The target was unc-13-like protein C from Acropora, possibly a single domain of it: MASSKNAKLETEIDALKVRFLEEQEKVIALENYSRRENLRFMNVPEQEGENCANFIYDIIENELNIDVENLQFHAIHRVGKRRSSDETSKAYPRPIIARFLCREDRDSVLKAKGRLRNSSQHKNVYITQDYAKAIQMVRKVLIKAMFLARKKGMKAKVVDRNLVVNNNVYNVGNIPDNLKESSTLNSNSS

The starting design was a 65-residue minibinder: MPKNFEEFLDEIRKVLKKNFEKAFDLLLDFIDYFKEKFKENGLDFDDDDTDYLEDMFFAIMEELL

Computed backbone of the complex, before any changes:
């Protein structure tokens, strides 16, 4: 009687876990979609009284050679808490998030980001897509699998959240075991 | 000088823990190094490949910081 009730409860817990994961996936997809208008500007030194918008316009115009006359943003700001002690003034600078008003402008800046490597002052500044953390973690797994496939002589790419290997398409849930970082499933006991 | 992608990841982790500014310099050197290695072997190293290396670097950095 008690053992049968425990089995029923475990089944119900498993069903709730599945539903929770489904709702989490919906939330993650909505979050990532809302971030598609954003770019992250990485490794920009923080200064007291800084104007992040002025810096972003300067980079885009003078380093990327993009006309900024009609370029508009919903928001430009540092992310995260501004809590650094005087002893850690050399802490890694918080990213600047720029939310573009127009996706075409955002895409143009992203395409031109490689021009920063020619900068005398800003060659260590990076412009990256603003992926939701869960998506970033998925992409990390997929990119590792892609390079392992390439090491084995396969043709591989990561496109968004998919791994393409020799024209086969995978996601994080069905990557072939021989393309995973750990090979414990393929290991014999000797 | 890392010989492969796994050594690249290991080196980046080590340097990020000590000095993130040196890690960015290392990232630039690695991108240039892999571009040259691909060119020597008759392979393309396009913007997607640069993006992959950068994406991994920042993913590791956010893990550690």
């Amino acid at each position: 009687m008690a053992s049968s009730k425990n089995a029923k409860l475990e089944t119900e817990i498993d069903a709730l876990k599945v539903r929770f994961l489904e709702e989490q996936e919906k939330v993650i997809a909505l979050e990532n979609y809302s971030r598609r208008e954003n770019l992250r500007f990485m490794n920009v030194p923080e200064q007291e009284g800084e104007n992040c918008a002025n810096f972003i316009y300067d980079i885009i115009e003078n380093e990327l050679n993009i006309d900024v006359e009609n370029l508009q943003f919903h928001a430009i700001h540092r992310v995260g808490k501004r809590r650094s002690s005087d002893e850690t003034s050399k802490a890694y600078p918080r990213p600047i998030i720029a939310r573009f008003l127009c996706r075409e402008d955002r895409d143009s800046v992203l395409k031109a980001k490689g021009r920063l490597r020619n900068s005398s002052q800003h060659k260590n500044v990076y412009i990256t897509q603003d992926y939701a953390k869960a998506i970033q973690m998925v992409r990390k797994v997929l990119i590792k699998a892609m390079f392992l496939a390439r090491k084995k002589g396969m043709k591989a790419k990561v496109v968004d959240r998919n791994l393409v290997v020799n024209n086969n398409v995978y996601n994080v849930g069905n990557i072939p075991d021989n393309l995973k970082e750990s090979s414990t499933l393929n290991s014999n006991s000797s | 000088m890392p010989k492969n992608f796994e050594e690249f990841l290991d080196e980046i982790r080590k340097v990020l823990k000590k000095n993130f500014e040196k890690a960015f310099d290392l990232l630039l050197d690695f991108i240039d190094y892999f571009k040259e290695k691909f060119k020597e072997n008759g392979l393309d190293f396009d913007d997607d490949d640069t993006d992959y290396l950068e994406d991994m670097f920042f993913a590791i950095m956010e893990e550690l910081l």

The site combined a helical face of the target, where Ile143 and Phe147 lay among lysines and arginines, with strands and loops bearing Arg40, Met42, Tyr92 and Tyr126. The binder's three helices met it with hydrophobic and acidic side chains, mostly from helix 3. All structures and effects described here were computed, and none was confirmed by experiment.

The first mutant changed phenylalanine 24 to arginine, glutamate 62 to aspartate and glutamate 63 to alanine. Phe24, in helix 2, had rested on target Asn43, Tyr92 and Tyr126, while the helix 3 glutamates paired with target Arg40 and Lys140. Predicted affinity fell sharply. The mutant could not be placed reliably on the target, so its contacts offered no explanation.

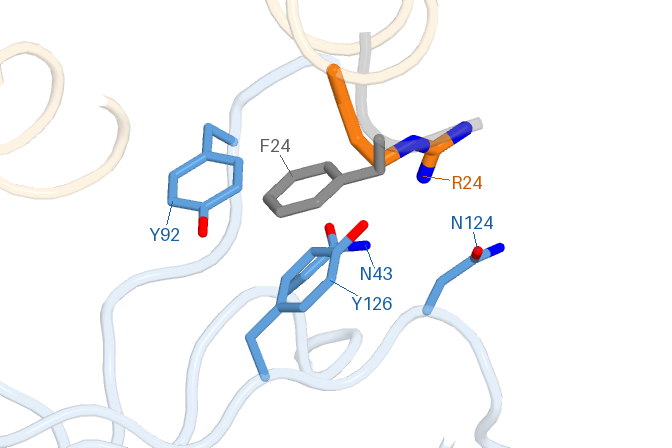
Phenylalanine 24 to arginine near target Asn43, Tyr92 and Tyr126, with the old side chain gray, the new one orange and target residues blue. Each close-up shows one of several predicted models, with close polar atoms joined by dashes; the text follows the consensus of the predictions, so the two can differ.

The next mutant changed lysine 22 to glutamate, aspartate 55 to glutamate and leucine 65 to histidine. Lys22 had no lasting contact, Asp55 in helix 3 formed a salt bridge with target Arg139, and the terminal Leu65 lay against target Tyr92. Predicted affinity rose, making this the best design so far. Glu55 kept the bridge and also reached target Ile143, while Glu22 and His65 made no persistent contact. The extra methylene at 55 may have helped, though it was not tested alone.

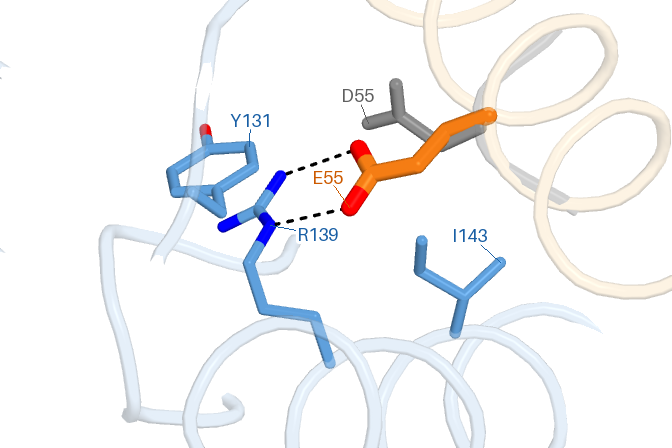
Aspartate 55 to glutamate, with target Tyr131, Arg139 and Ile143.

On that background, leucine 27 to isoleucine was combined with tyrosine 52 to tryptophan and glutamate 62 to aspartate. Leu27 had touched target Tyr126, and Glu62 target Arg40 and Gln136. Tyr52 had nestled among target Ile143, Met146, Phe147 and Val158, hydrogen bonding to the Val158 backbone. The mutant came out far behind in the prediction. The binder shifted, carrying Trp52 to target Tyr92, Arg94 and Pro95, and the other two positions lost their partners. Tryptophan, bulkier and lacking the hydroxyl, perhaps did not fit the tyrosine's pocket.

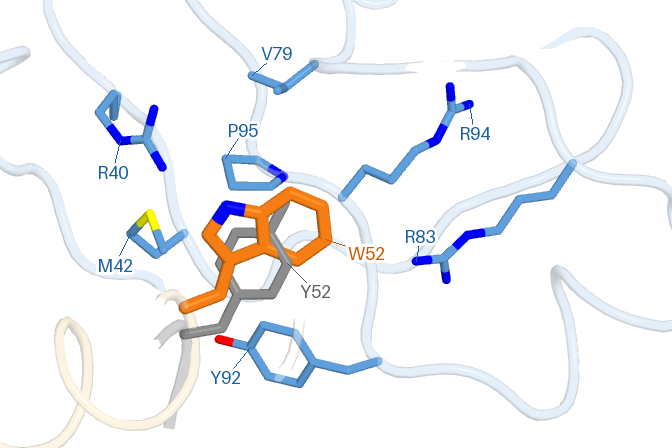
Tyrosine 52 to tryptophan near target Tyr92, Arg94 and Pro95, with the old binder superimposed on the new pose.

Glutamate 54 to aspartate shortened a helix 3 residue that paired with target Lys113 and Arg117 and leaned on Tyr126. This was predicted to impair binding severely. Asp54 kept Arg117 and Tyr126 but lost Lys113, and the binder's Phe20 and Phe24 lost some packing. With the charge unchanged, shorter reach or aspartate's weaker preference for helices was a plausible cause.

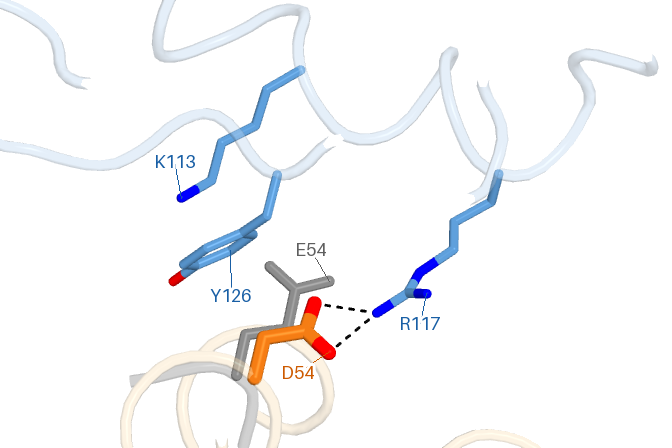
Glutamate 54 to aspartate, with target Lys113, Arg117 and Tyr126.

Another mutant carried lysine 37 to aspartate, alanine 59 to isoleucine and methionine 61 to alanine. Lys37, in helix 2, had no regular partner; in helix 3, Ala59 grazed target Lys140 and Met61 lay on target Tyr92. Predicted affinity was higher, and this became the best design so far. In a shifted pose, Asp37 paired with target Lys151, Ile59 packed against target Gln136 and Lys140, and Ala61 still touched Tyr92. Better charge matching and fuller packing could both have contributed.

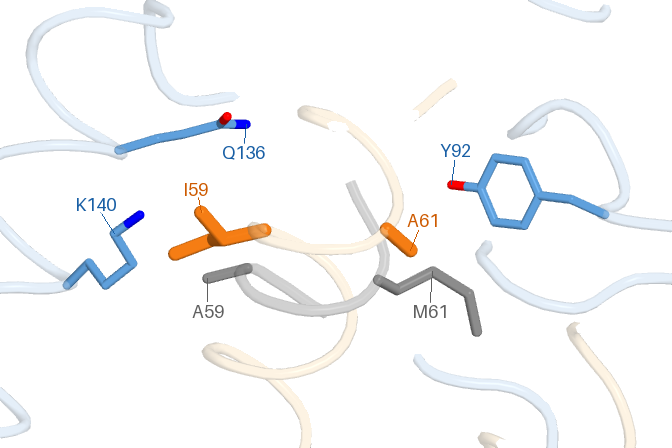
Alanine 59 to isoleucine and methionine 61 to alanine, with target Tyr92, Gln136 and Lys140.

Phenylalanine 24 to methionine altered a residue that now touched only target Asn124. The substitution was predicted to be neutral and was not kept. Met24 made the same contact, suggesting that this pose did not need a ring there.

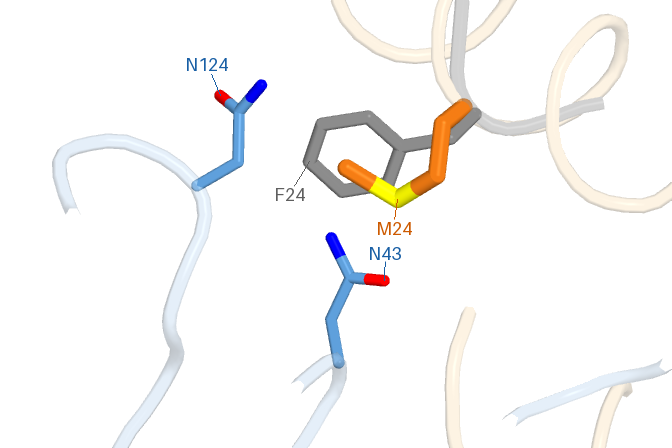
Phenylalanine 24 to methionine, with target Asn43 and Asn124.

Leucine 53 to methionine changed a helix 3 residue lying against target Phe147. Predicted affinity was essentially unchanged, and leucine stayed. Met53 met the same ring, apparently serving as well as a hydrophobic side chain of similar size.

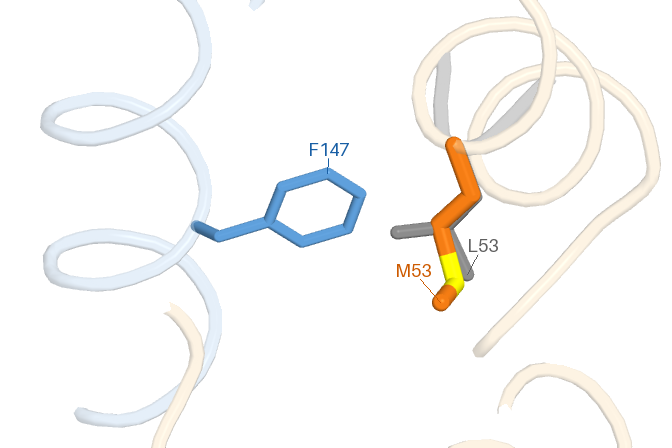
Leucine 53 to methionine, with target Phe147.

Lysine 17 to isoleucine and asparagine 19 to arginine were tried with phenylalanine 58 to methionine. Lys17 had no stable contact, the loop residue Asn19 brushed target Lys90, and Phe58 in helix 3 covered target Met42, Asn43 and Tyr126. Predicted affinity was much lower. Neither Ile17 nor Arg19 engaged the target, and Met58 kept Met42 but traded the others for target Thr128 and Gln136. A flexible chain may have replaced the flat ring poorly, although the other substitutions could share responsibility.

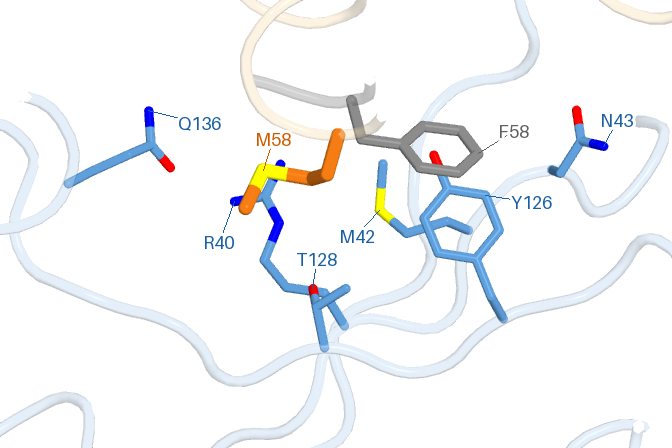
Phenylalanine 58 to methionine, with target Met42, Asn43, Tyr126, Thr128 and Gln136.

Glutamate 6 to tyrosine came with phenylalanine 45 to aspartate and leucine 53 to tryptophan. Glu6, in helix 1, had paired with target Lys144; Phe45, in a loop, had skimmed target Phe147 and Arg150; Leu53 had rested on Phe147. The set was predicted to be strongly deleterious. Tyr6 lay against target Glu181, Asp45 made no lasting contact, and Trp53 stayed on Phe147. Binder contacts with target Lys151 also disappeared, so the changes may have disturbed that edge of the interface.

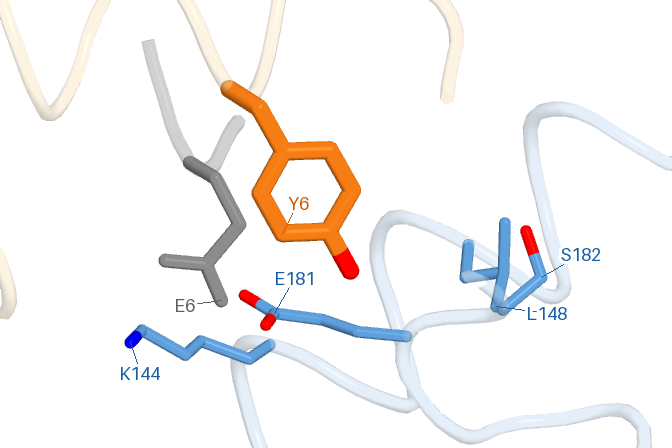
Glutamate 6 to tyrosine, with target Lys144, Glu181 and Ser182.

Leucine 53 to isoleucine was a lone substitution at the contact with target Phe147. It was predicted to improve binding and gave the best design so far. Ile53 still packed against Phe147, while the binder's Phe5 gained target Ile143 and its Asp51 gained a salt bridge to target Arg117. Since methionine had made no difference, isoleucine's branching near the backbone may have seated the helix better, though the contact itself did not show why.

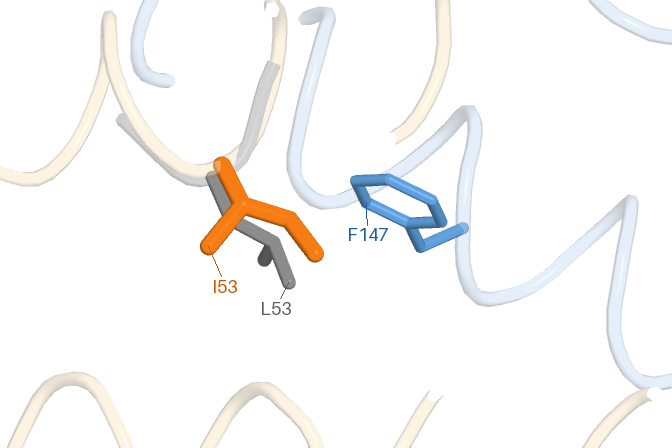
Leucine 53 to isoleucine, with target Phe147.

The following mutant changed leucine 9 to histidine, isoleucine 53 to leucine and isoleucine 59 to valine. These residues had touched target Lys144, Phe147 and Gln136, respectively. Predicted affinity fell. His9 turned to hydrogen bond with target Lys140, while Leu53 and Val59 kept their partners. Undoing the gain at 53 probably explained at least part of the decline.

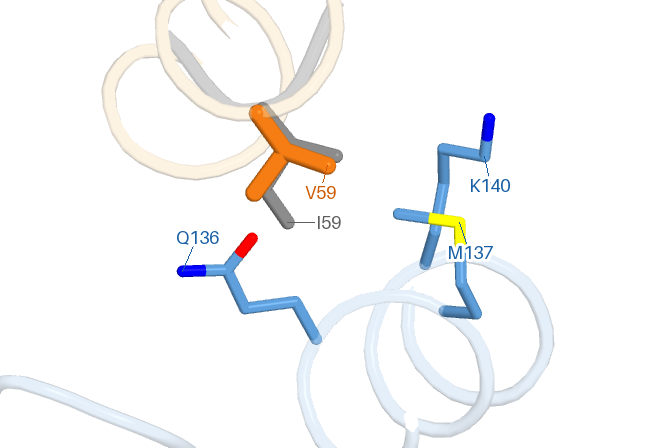
Isoleucine 59 to valine, with target Gln136, Met137 and Lys140.

Arginine 13 to alanine was joined by glutamate 54 to tyrosine and isoleucine 59 to leucine. Arg13, in helix 1, had sat near the similarly charged target Lys140. Glu54 by now engaged target Arg117 and Tyr126, and Ile59 target Gln136. The mutant came out level in the prediction and was not adopted. Ala13 removed the charge clash, Tyr54 kept only Tyr126, and Leu59 spread onto target Met137 and Lys140. Gains may have offset the lost salt bridge, but an acid at 54 appeared dispensable in this setting.

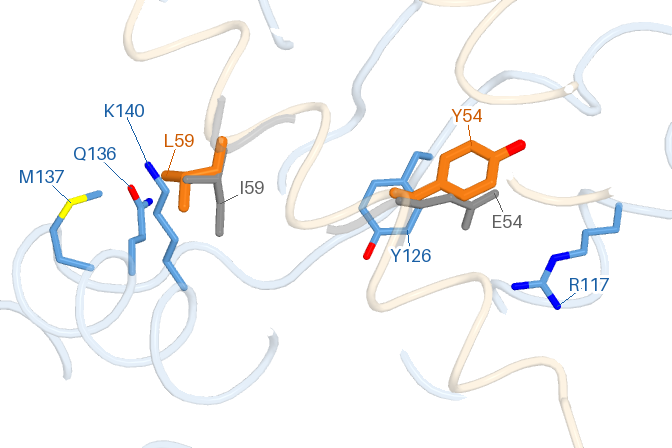
Isoleucine 59 to leucine and glutamate 54 to tyrosine, with target Arg117, Tyr126, Gln136, Met137 and Lys140.

Phenylalanine 20 to leucine accompanied alanine 61 to aspartate and glutamate 63 to aspartate. Phe20, in helix 2, had contacted target Asn43, Tyr92 and Pro93; Ala61 had touched Tyr92; Glu63 had met target Met137 and paired with Lys140. Predicted affinity dropped steeply. Leu20 lost Asn43, and neither aspartate held a contact. Less nonpolar packing around Tyr92 and the broken salt bridge were both likely costs.

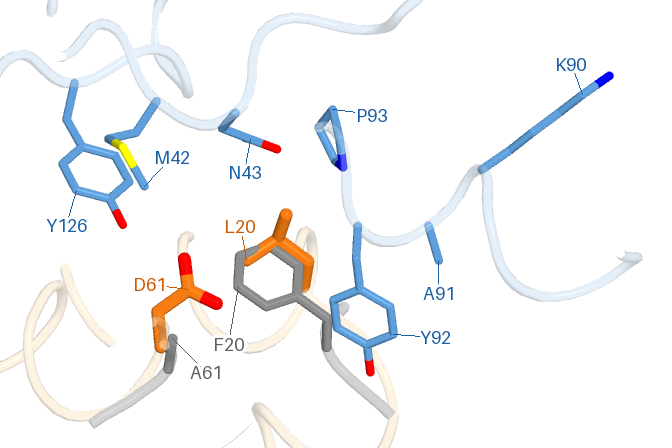
Phenylalanine 20 to leucine and alanine 61 to aspartate, with target Asn43, Tyr92 and Pro93.

A further mutant changed phenylalanine 5 to methionine, phenylalanine 24 to leucine and glutamate 55 to phenylalanine. Phe5, in helix 1, had spanned target Ile143, Lys144 and Phe147; Phe24 had touched target Asn124; Glu55 had engaged target Arg139 and Ile143. The combination was predicted to be deleterious. Met5 retained only Phe147, Leu24 added target Tyr126, and Phe55 lay among target Tyr131, Gln136, Arg139 and Ile143. The new packing seemingly did not repay the lost salt bridge and the reduced coverage at 5.

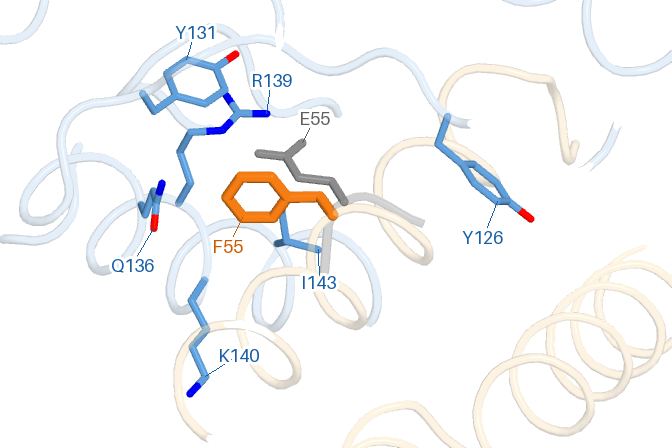
Glutamate 55 to phenylalanine, with target Tyr131, Gln136, Arg139 and Ile143.

Aspartate 51 to asparagine, phenylalanine 58 to leucine and glutamate 62 to arginine all lay in helix 3. Asp51 had paired with target Lys113 and Arg117, Phe58 had covered target Met42, Asn43, Tyr92 and Tyr126, and Glu62 had paired with target Arg40. Predicted affinity was far lower. Asn51 only grazed Lys113, Leu58 held just Met42 and Thr128 of the target, and Arg62 stood close to target Arg35 and Arg40. Exchanging attraction for repulsion probably added to the cost of losing the ring.

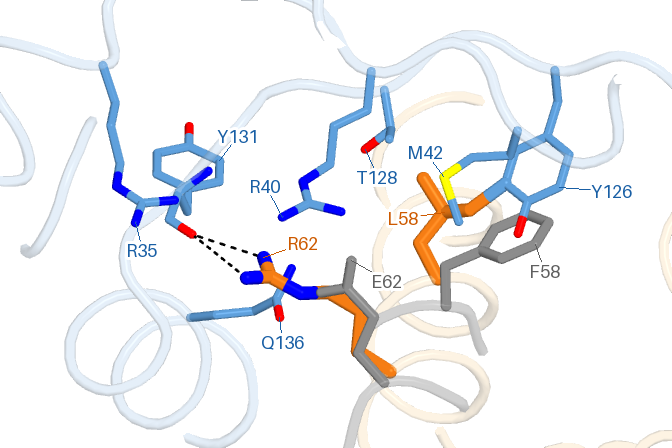
Glutamate 62 to arginine and phenylalanine 58 to leucine, with target Arg35, Arg40, Met42, Tyr126 and Thr128.

Glutamate 62 to aspartate was then made alone. Besides pairing with target Arg40, Glu62 had touched Met42 and hydrogen bonded to Tyr92 and Gln136. The effect was predicted to be neutral, and glutamate was retained. Asp62 preserved the Arg40 bridge and the Tyr92 hydrogen bond, suggesting that charge mattered more than length. The earlier losses involving this substitution may therefore have come from its companions, although the background differed.

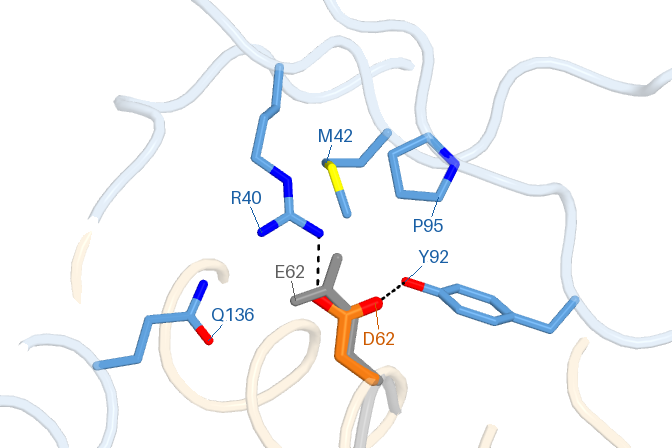
Glutamate 62 to aspartate, with target Arg40, Met42, Tyr92 and Gln136.

Aspartate 37 to lysine, glutamate 55 to aspartate and histidine 65 to leucine restored starting residues. Asp37 had paired with target Lys151, Glu55 had engaged target Arg139 and Ile143, and His65 had settled on target Tyr92. The mutant came out behind in the prediction. Lys37 lost its partner, and Leu65 stayed on Tyr92. Asp55 kept Arg139 but exchanged Ile143 for hydrogen bonds to target Tyr126 and Thr128. The binder's Phe38 and Leu43 also left Lys151, consistent with an acid at 37 securing that edge.

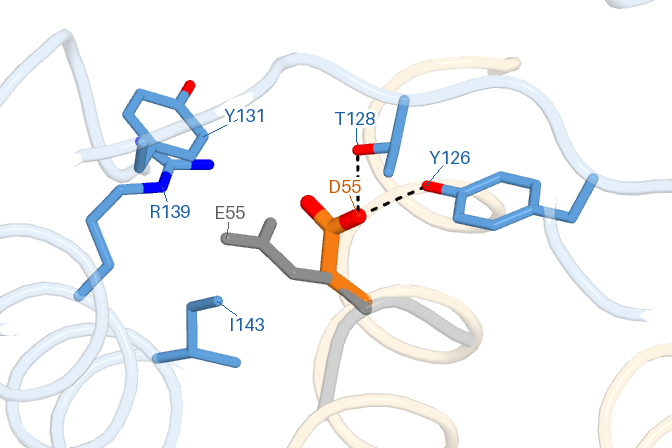
Glutamate 55 to aspartate, with target Tyr126, Thr128, Arg139 and Ile143.

Lysine 18 to glutamine was combined with phenylalanine 34 to proline and aspartate 49 to threonine. Lys18 had brushed target Lys90, Phe34 in helix 2 had rested on target Phe147, and Asp49 in helix 3 had touched Phe147 and paired with target Arg150. These were predicted to impair binding greatly. The pose moved, Gln18 made a backbone hydrogen bond with target Asn124, Pro34 lost contact, and Thr49 only hydrogen bonded to Arg150. Proline may have distorted helix 2, compounding the lost charge pair.

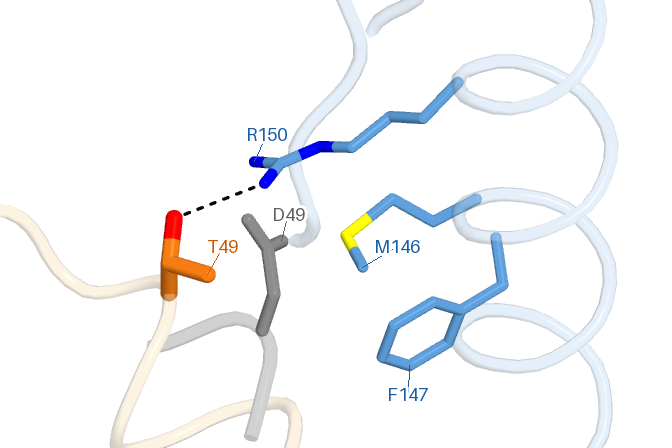
Aspartate 49 to threonine, with target Met146, Phe147 and Arg150.

The best design overall, with a confidently modelled interface and predicted affinity far above the start, carried Glu22, Asp37, Ile53, Glu55, Ile59, Ala61 and His65: MPKNFEEFLDEIRKVLKKNFEEAFDLLLDFIDYFKEDFKENGLDFDDDDTDYIEEMFFIIAEELH

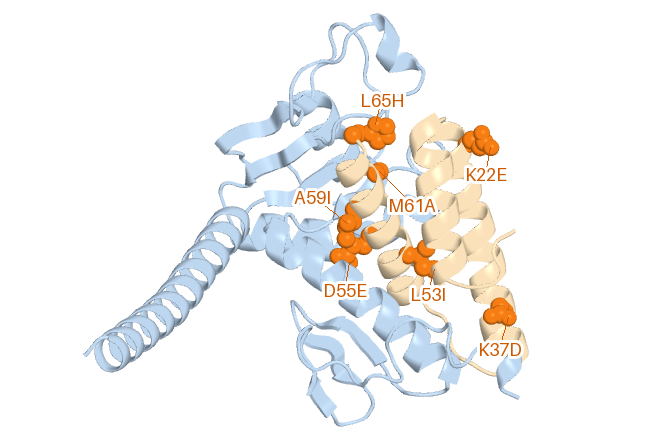
The final complex, with the target pale blue, the binder pale orange and side chains differing from the start as orange spheres.

The predictions favored hydrophobic coverage of target Ile143 and Phe147, supplied by binder Phe5, Phe34, Tyr52 and Ile53, with Tyr52 also hydrogen bonding to the target backbone. Toward target Met42, Tyr92 and Tyr126, they favored Phe58, supported by Phe20 and a small Ala61 at Tyr92, with an aliphatic residue at 59 against target Gln136. Around this packing, they favored acids at binder positions 37, 49, 51, 55, 62 and 63, facing target Lys151, Arg150, Lys113 and Arg117, Arg139, Arg40 and Lys140. Position 24 tolerated methionine, and 62 either acid.

The clearest single lessons were to prefer isoleucine at 53 and avoid aspartate at 54. On evidence from combined substitutions only, the predictions also argued against tryptophan at 52, removing the ring at 58, proline within helix 2, and positive charge facing this target's lysines and arginines.